# An antibody Fv on a basic face of an AsnC/Lrp domain

The binder covered a patch of helices and adjoining loops where arginines and a lysine lay among polar and hydrophobic side chains. This surface belonged to a transcription regulator AsnC/Lrp ligand binding domain-containing protein from the TACK group. All structures and outcomes were computed rather than measured, with each effect judged by comparing predicted interfaces.

Target sequence: MILVSACVLIRTSHGKFKEAVERIQQIKGVARVFPVLGRYDAVADVECPSISELGSTVVRISRLAGVVFTETLVEVQKQE

Starting Fv: VH: EVTLKESGPALVKPTQTLTLTCTFSGFDLSTDPVAVGWIRQPPGKALEWLANIDRNDEKYYNPSLKNRLTISKDTSKNQVVLTMTNMDPVDTATYYCARVDDGSPDVWGQGTMVTVSS VL: DIQMTQSPSSLSASVGDRVTITCLASEDIDYELAWYQQKPGKAPKLLIYAADLLESGVPSRFSGSGSGTDYTLTISSLQPEDFATYYCQQQNPKNMTFGGGTKVEIK

Predicted structure:
Amino acid sequence: MILVSACVLIRTSHGKFKEAVERIQQIKGVARVFPVLGRYDAVADVECPSISELGSTVVRISRLAGVVFTETLVEVQKQE
Amino acid sequence: EVTLKESGPALVKPTQTLTLTCTFSGFDLSTDPVAVGWIRQPPGKALEWLANIDRNDEKYYNPSLKNRLTISKDTSKNQVVLTMTNMDPVDTATYYCARVDDGSPDVWGQGTMVTVSS
Amino acid sequence: DIQMTQSPSSLSASVGDRVTITCLASEDIDYELAWYQQKPGKAPKLLIYAADLLESGVPSRFSGSGSGTDYTLTISSLQPEDFATYYCQQQNPKNMTFGGGTKVEIK
């Protein structure tokens, strides 16, 4: 099976970082989540069987309490 | 393929301790971001969650039954064990183990019927 | 504990009918709700998770909706294999709770 891979950049509301990251780690398709410094607070590595399932995972992350907004960077696959 | 199978006694006397074993394959409870949980269902009644154990050995119990339940795992054997003390006839039910992914049991064992009677 | 109130407790329907089942949570559960189908003598089968995400292999006639405390499972055109009991479940892995079930019977 070929997986679709993406990086989801996450900004959390003040005081909600640890709670949000803990919940994101448990979402289907999230391989790992880790804190970062910069304009975002965390990054989640996401691997899904399809672009449709990637979209569902991103929506689930964005709905979580404490998640203010996200930006998704989808891995560009080689074209033949 | 993910599978889980429950094993243990079919008949238990009141006040005895029930021990159930879940043997699973197709996933790795030491590394995968999932848990194994136990859910029971009395005949003709609704589902009731009992306990979960995750890869970090963190254990969660139904608060109404917490004093009677102990969950443990042996990841080298792909097994999860549930004990429930002081069994009563109202505890007669089918007991399921399941893989819990994202807070939802997505693969279930076939279940084992446990009858509690004198 | 979050209590899940499911309605109706049973219903009768014909093949081809649109069936709607509701689940009410005692507090806001932020889309963390799953739906299961259970046939007699069988383990439950996950249909929908996160309120509206369809589990792989589940027919598209099943759909979920809702937010906050109010959630709905819809079967757009009931098939003979859909006569079963349906359960909702709030997806807190530290304290999972199930609704009381809705039995869907042939009319």
């Amino acid at each position: 099976m070929i997986l679709v891979s993406a990086c989801v950049l996450i900004r959390t509301s003040h005081g909600k970082f640890k709670e949000a990251v803990e919940r994101i780690q448990q979402i289907k398709g999230v391989a790992r989540v880790f804190p970062v410094l910069g304009r975002y607070d965390a990054v989640a590595d996401v691997e899904c069987p399809s672009i449709s399932e990637l979209g569902s995972t991103v929506v689930r992350i964005s709905r979580l309490a404490g998640v203010v907004f996200t930006e998704t960077l989808v891995e560009v696959q080689k074209q033949e | 393929e993910v599978t889980l199978k429950e094993s243990g006694p079919a008949l238990v006397k009141p006040t005895q301790t029930l021990t159930l074993t879940c043997t699973f394959s197709g996933f790795d409870l030491s590394t995968d971001p999932v848990a194994v949980g136990w859910i029971r269902q009395p005949p003709g009644k609704a589902l009731e969650w009992l306990a979960n154990i995750d890869r970090n050995d963190e254990k969660y119990y139904n608060p109404s039954l917490k004093n009677r339940l102990t969950i443990s795992k042996d990841t080298s054997k792909n097994q999860v064990v549930l004990t429930m003390t002081n069994m009563d006839p109202v505890d007669t039910a089918t007991y399921y183990c399941a893989r819990v992914d994202d807070g939802s049991p997505d693969v279930w064992g076939q279940g084992t019927m446990v009858t509690v009677s004198s | 504990d979050i209590q899940m109130t499911q309605s109706p407790s049973s219903l009768s329907a014909s093949v081809g009918d649109r069936v709607t089942i509701t689940c009410l949570a005692s507090e806001d559960i932020d889309y963390e709700l799953a739906w299961y189908q259970q046939k007699p003598g069988k383990a439950p089968k996950l249909l929908i998770y996160a309120a509206d995400l369809l589990e792989s292999g589940v027919p598209s006639r099943f759909s979920g909706s809702g937010s906050g405390t109010d959630y709905t499972l819809t079967i757009s055109s009931l098939q003979p294999e859909d006569f079963a009991t349906y359960y909702c479940q709030q997806q807190n892995p530290k304290n999972m709770t199930f609704g009381g079930g809705t039995k869907v019977e042939i009319k």

Numbering is sequential along each chain and follows no antibody scheme. Binder residues carry the prefix VH or VL, and the rest belong to the target. Each variant was made from and compared with the parent, the best design up to that point.

## VL around K28, R60 and R63

VL A50->S, in CDR-L2, was computed to be unfavorable. The alanine had rested against R60 and made a backbone hydrogen bond to R63. Serine adds a hydroxyl that may have been hard to accommodate there, but the variant could not be placed reliably, so its contacts were unknown.

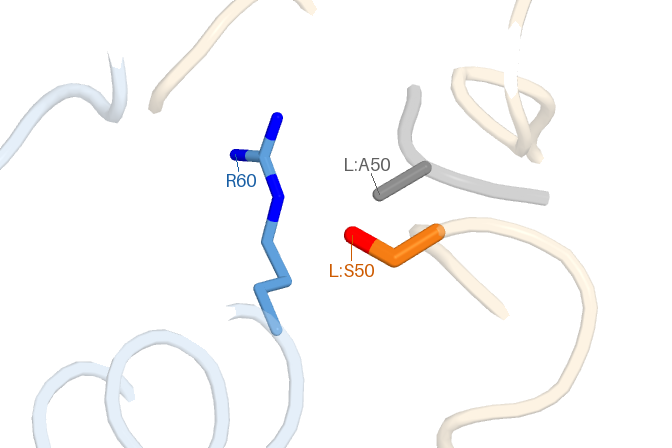
VL A50->S beside R60, with the old side chain in gray, the new one in orange and the target in blue. Throughout, dashed lines are the polar contacts of just the one model drawn; the text counts only contacts that most of the models share.

VL Y49->D, at the adjacent framework position, lowered predicted affinity. The tyrosine had lain against K28, and no dependable pose emerged for its replacement. Although aspartate can pair with lysine, it probably could not replace a broad ring lying along the lysine's carbon chain.

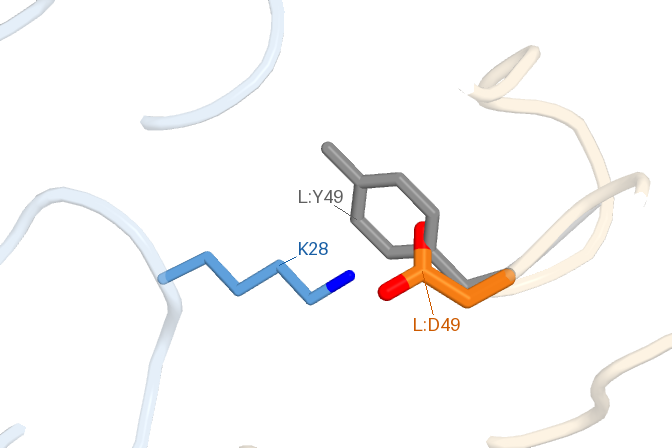
VL Y49->D near K28, with the variant laid onto the parent's pose.

VL Y49->F also gave a predicted loss. Phenylalanine kept the ring that had met K28 and lacked only the hydroxyl, which suggested that this group mattered too. With the variant's placement uncertain, the contacts could not show why.

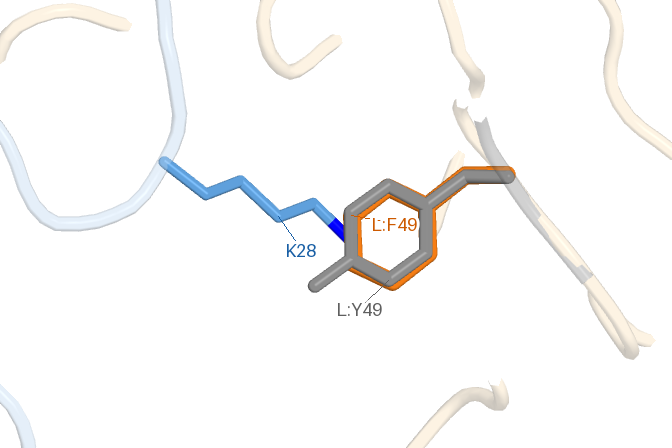
VL Y49->F and K28, with the variant superimposed on the parent's pose.

In CDR-L1, VL Y31->H left predicted affinity about the same, and the parent was retained. Histidine leaned on R63 as tyrosine had, consistent with either flat ring suiting arginine's planar guanidinium group. A salt bridge from VL K94 to E22 disappeared without an evident net cost.

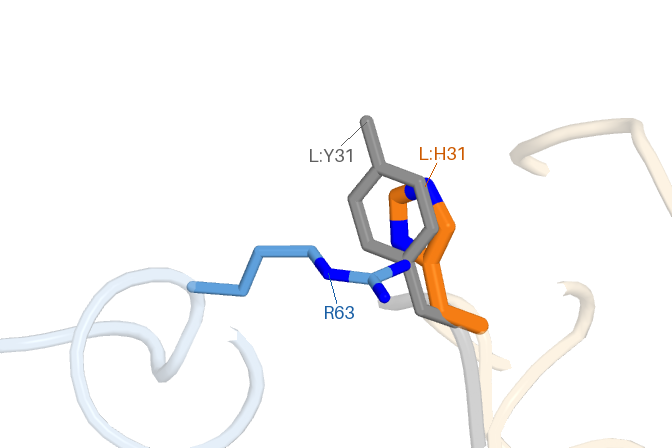
VL Y31->H next to R63.

With VL Y31->E, the modelled interface deteriorated. The ring against R63 was gone, and the new arrangement could not be predicted with confidence. A flat face seemed more useful beside this arginine than an opposite charge on a flexible chain.

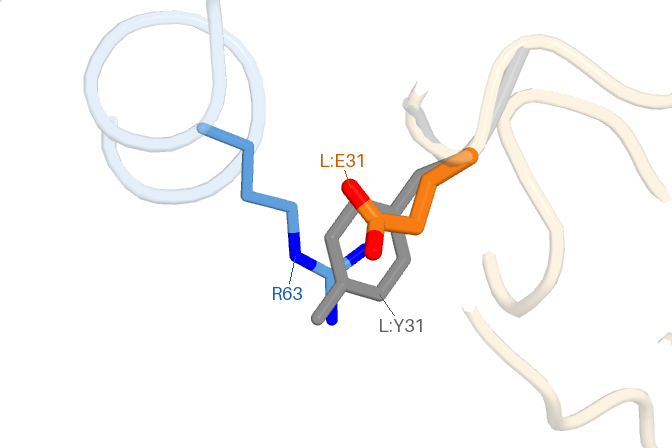
VL Y31->E near R63, with the variant overlaid on the parent's pose.

## The stretch from S56 to A65

VL L53->Y, in CDR-L2, was computed to be unfavorable. Leucine had sat against S56, whereas the tyrosine variant had no trustworthy pose. The longer, more rigid side chain may have crowded the helix.

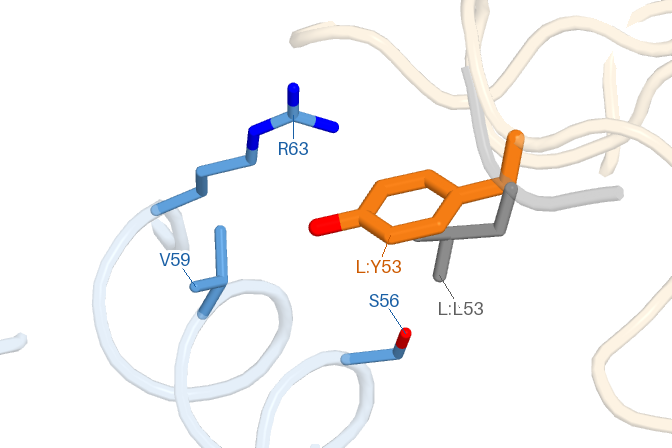
VL L53->Y with S56, V59 and R63.

VL D30->Y, in CDR-L1, brought a large predicted gain and became the parent. Aspartate had only grazed A65, but tyrosine settled against both L64 and A65, and VL E32 also came into contact with L64. Covering these nonpolar loop residues with a ring plausibly outweighed two losses: the backbone hydrogen bond from VL A50 to R63 and the contact of VL L53 with S56.

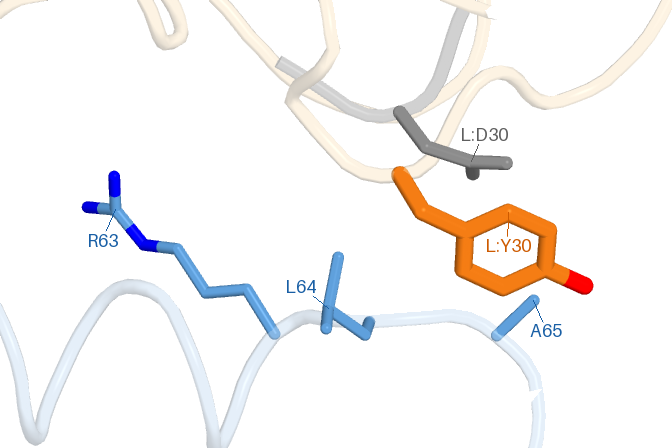
VL D30->Y beside R63, L64 and A65.

## The VL framework and CDR-L1

On this new parent, VL Y49->I made predicted affinity much lower. Where tyrosine had met K28, isoleucine met R23, and the binder shifted on the target. A shorter, branched side chain apparently could not support the original arrangement, despite being hydrophobic.

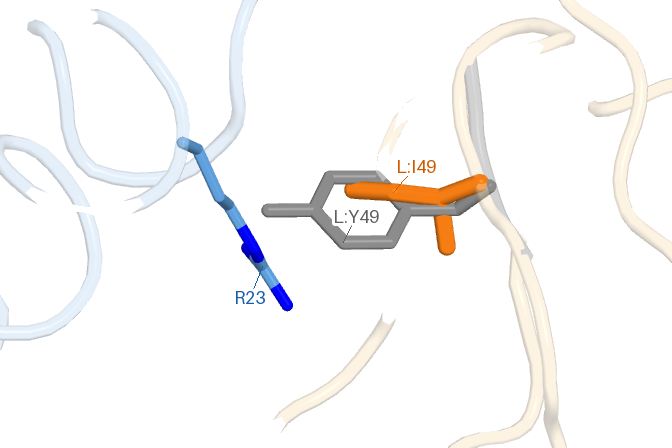
VL Y49->I near R23, with the parent laid onto the variant's pose.

VL Y30->E produced a large predicted loss. Glutamate still reached A65, but neither it nor VL E32 retained contact with L64, and the return of VL L53 to S56 did not compensate. Both acidic residues seen at this position fared far worse than tyrosine, pointing to a need for nonpolar surface over L64.

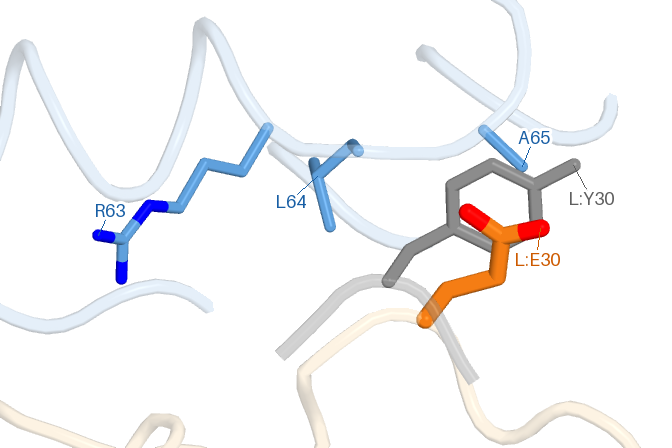
VL Y30->E with R63, L64 and A65.

The modelled interface deteriorated sharply with VL Y31->I. Isoleucine still touched R63, and VL L53 regained S56, so the contacts alone did not explain the result. Taken with the histidine and glutamate variants, it suggested a preference for an aromatic ring against R63.

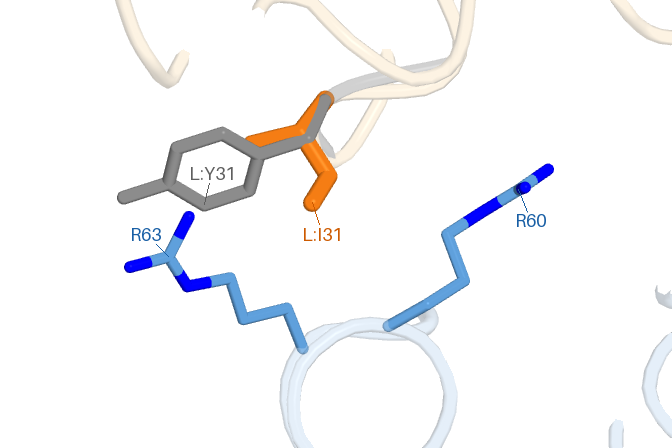
VL Y31->I alongside R60 and R63.

## The CDR3 loops around R23 and Q26

VL Q91->G, in CDR-L3, was computed to be strongly unfavorable. Glutamine had only brushed R23 and R60; glycine kept a faint contact with R23, while VL L53 gained one with R60. These small changes hardly accounted for the outcome. The glutamine may have supported the loop or its neighbors, which a flexible residue without a side chain would do poorly.

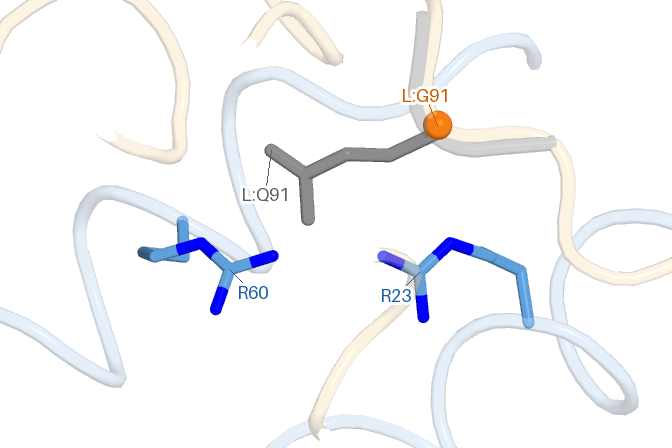
VL Q91->G near R23 and R60.

In CDR-H3, VH D102->L led to much lower predicted affinity. In the parent, this aspartate formed salt bridges with R23 and R60, made a backbone hydrogen bond to R23, and nestled against I27 and K28. The variant yielded no reliable pose, plausibly because leucine offered neither charge nor side-chain hydrogen bonds to the arginines.

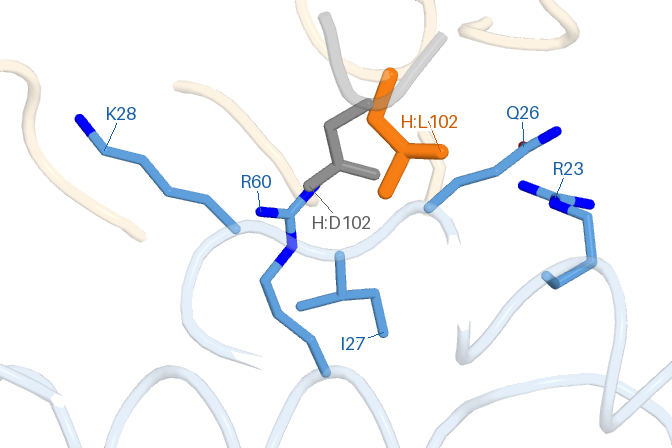
VH D102->L among R23, Q26, I27, K28 and R60.

VL P93->I, in CDR-L3, improved the modelled interface and was carried forward. Proline had pressed against R23 and Q26, whereas isoleucine merely skimmed Q26, so local packing did not explain the gain. Elsewhere, VL A50 recovered its backbone hydrogen bond to R63. Releasing proline's backbone constraint may have let VL sit more comfortably.

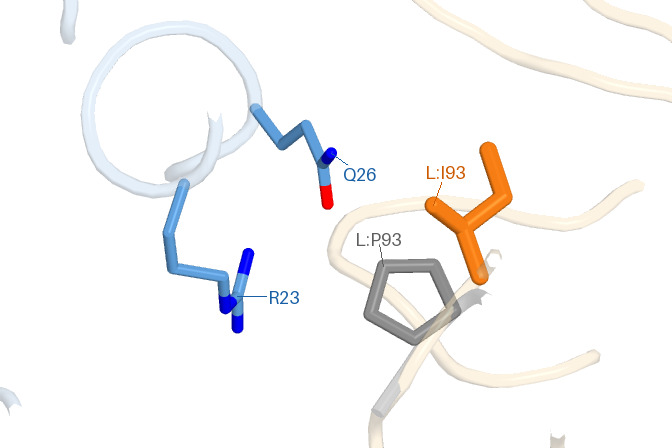
VL P93->I beside R23 and Q26.

A large predicted loss followed VH D102->A. Alanine made backbone hydrogen bonds to R23 and R60 and touched Q26, but it could not form the aspartate's salt bridges. VL Y30 also lost L64, and K28 lost both its contact with VL Y49 and its salt bridge with VL E55. Since small and large nonpolar replacements both fared badly, the carboxylate probably anchored the surrounding interface.

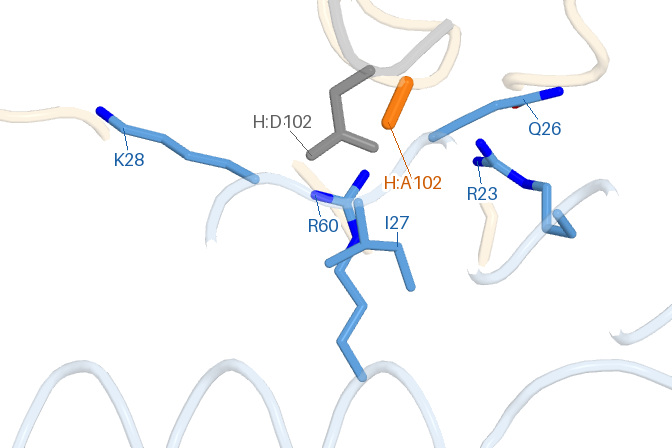
VH D102->A with R23, Q26, I27, K28 and R60.

## Where VH and VL meet K28

Predicted affinity was far lower with VL Y49->W. Tryptophan lay against R60 and gave up the tyrosine's contact with K28. That lysine gained a salt bridge with VH D101, but lost the one with VL E55 and its packing against VH D102. The larger ring seemed to disturb the groups around K28, making tyrosine's combination of size and hydroxyl the best fit of those tried.

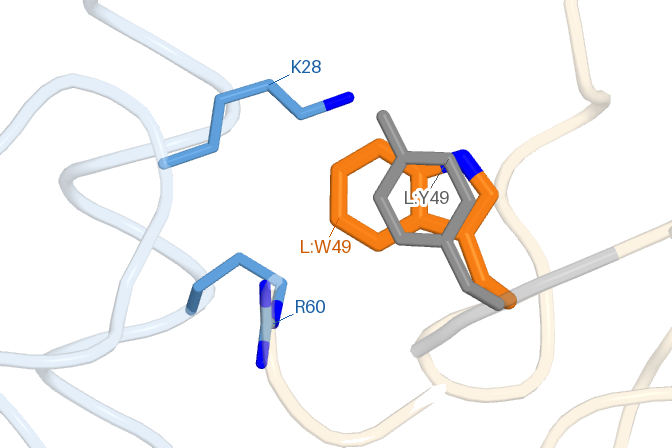
VL Y49->W near K28 and R60.

VH D101->Y, in CDR-H3, was computed to be favorable, and this variant became the parent. Both side chains lay against K28, so no new partner accounted for the gain. The ring may have covered more of the lysine's carbon chain, while VL E55 already supplied an opposite charge.

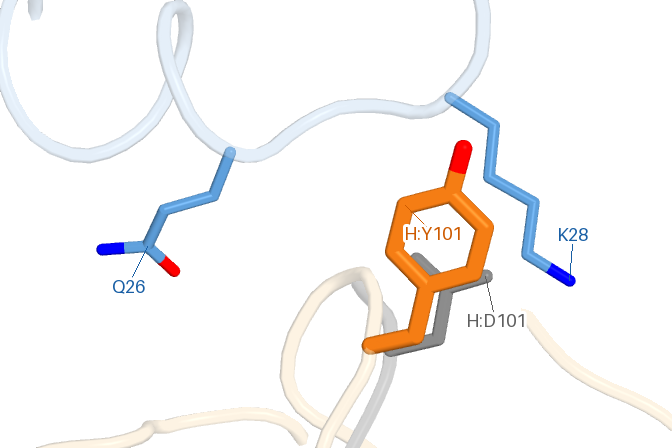
VH D101->Y beside Q26 and K28.

## CDR-L2 against S56 and R60

VL L53->Q was computed to be roughly neutral and was not kept. Leucine had contacted S56 and R60 in this parent, while glutamine only just reached S56. That packing apparently contributed little, and the position seemed to tolerate a flexible polar side chain better than the bulky tyrosine tried earlier.

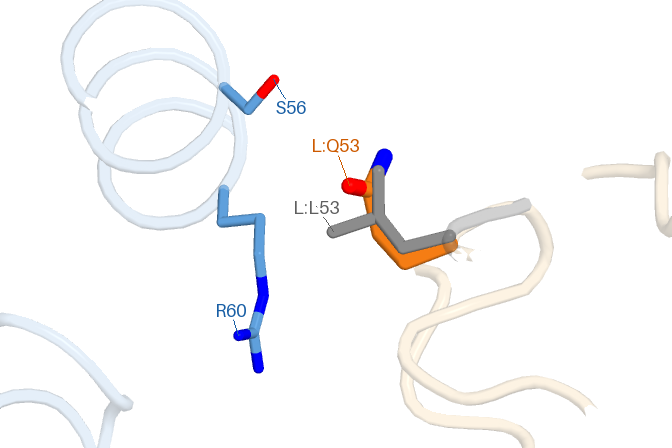
VL L53->Q with S56 and R60.

## The whole interface

The best design overall combined VL D30->Y, VL P93->I and VH D101->Y. Its predicted affinity was much higher than that of the starting Fv, and its interface was modelled with confidence.

Final Fv: VH: EVTLKESGPALVKPTQTLTLTCTFSGFDLSTDPVAVGWIRQPPGKALEWLANIDRNDEKYYNPSLKNRLTISKDTSKNQVVLTMTNMDPVDTATYYCARVYDGSPDVWGQGTMVTVSS VL: DIQMTQSPSSLSASVGDRVTITCLASEDIYYELAWYQQKPGKAPKLLIYAADLLESGVPSRFSGSGSGTDYTLTISSLQPEDFATYYCQQQNIKNMTFGGGTKVEIK

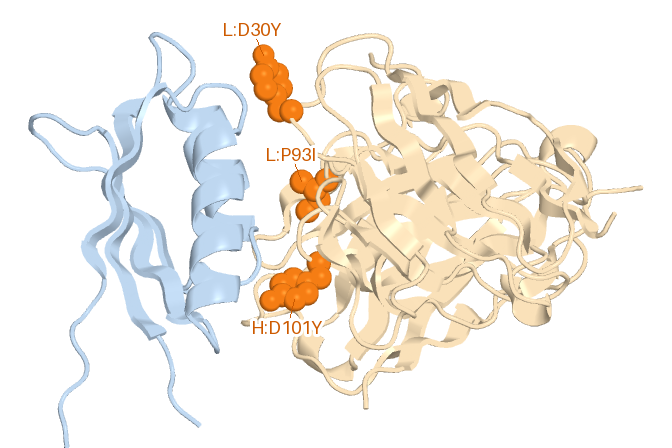
The final complex, with the target in pale blue, the binder in pale orange and the side chains that differ from the start as orange spheres.

The predictions favored a binder that met this basic surface with acids at specific positions. The clearest case was VH D102, bridging R23 and R60. VL E32 paired with R23, VL D52 with R63 and VL E55 with K28, although none of these was swapped to test its contribution.

Around those charges, the predictions favored rings: tyrosine at VL 30 over L64 and A65, tyrosine or histidine at VL 31 against R63, and tyrosines at VL 49 and VH 101 against K28. They also preferred alanine to serine at VL 50, glutamine to glycine at VL 91 and isoleucine to proline at VL 93, and accepted leucine or glutamine at VL 53.

The choices to avoid, on these predictions, were a nonpolar residue at VH 102, any of the tested substitutes for VL Y49, and a bulky ring at VL 53. Negative charge was not a general remedy either: at VL 30, VL 31, VL 49 and VH 101, tyrosine was computed to suit this positively charged surface better than the acids tried.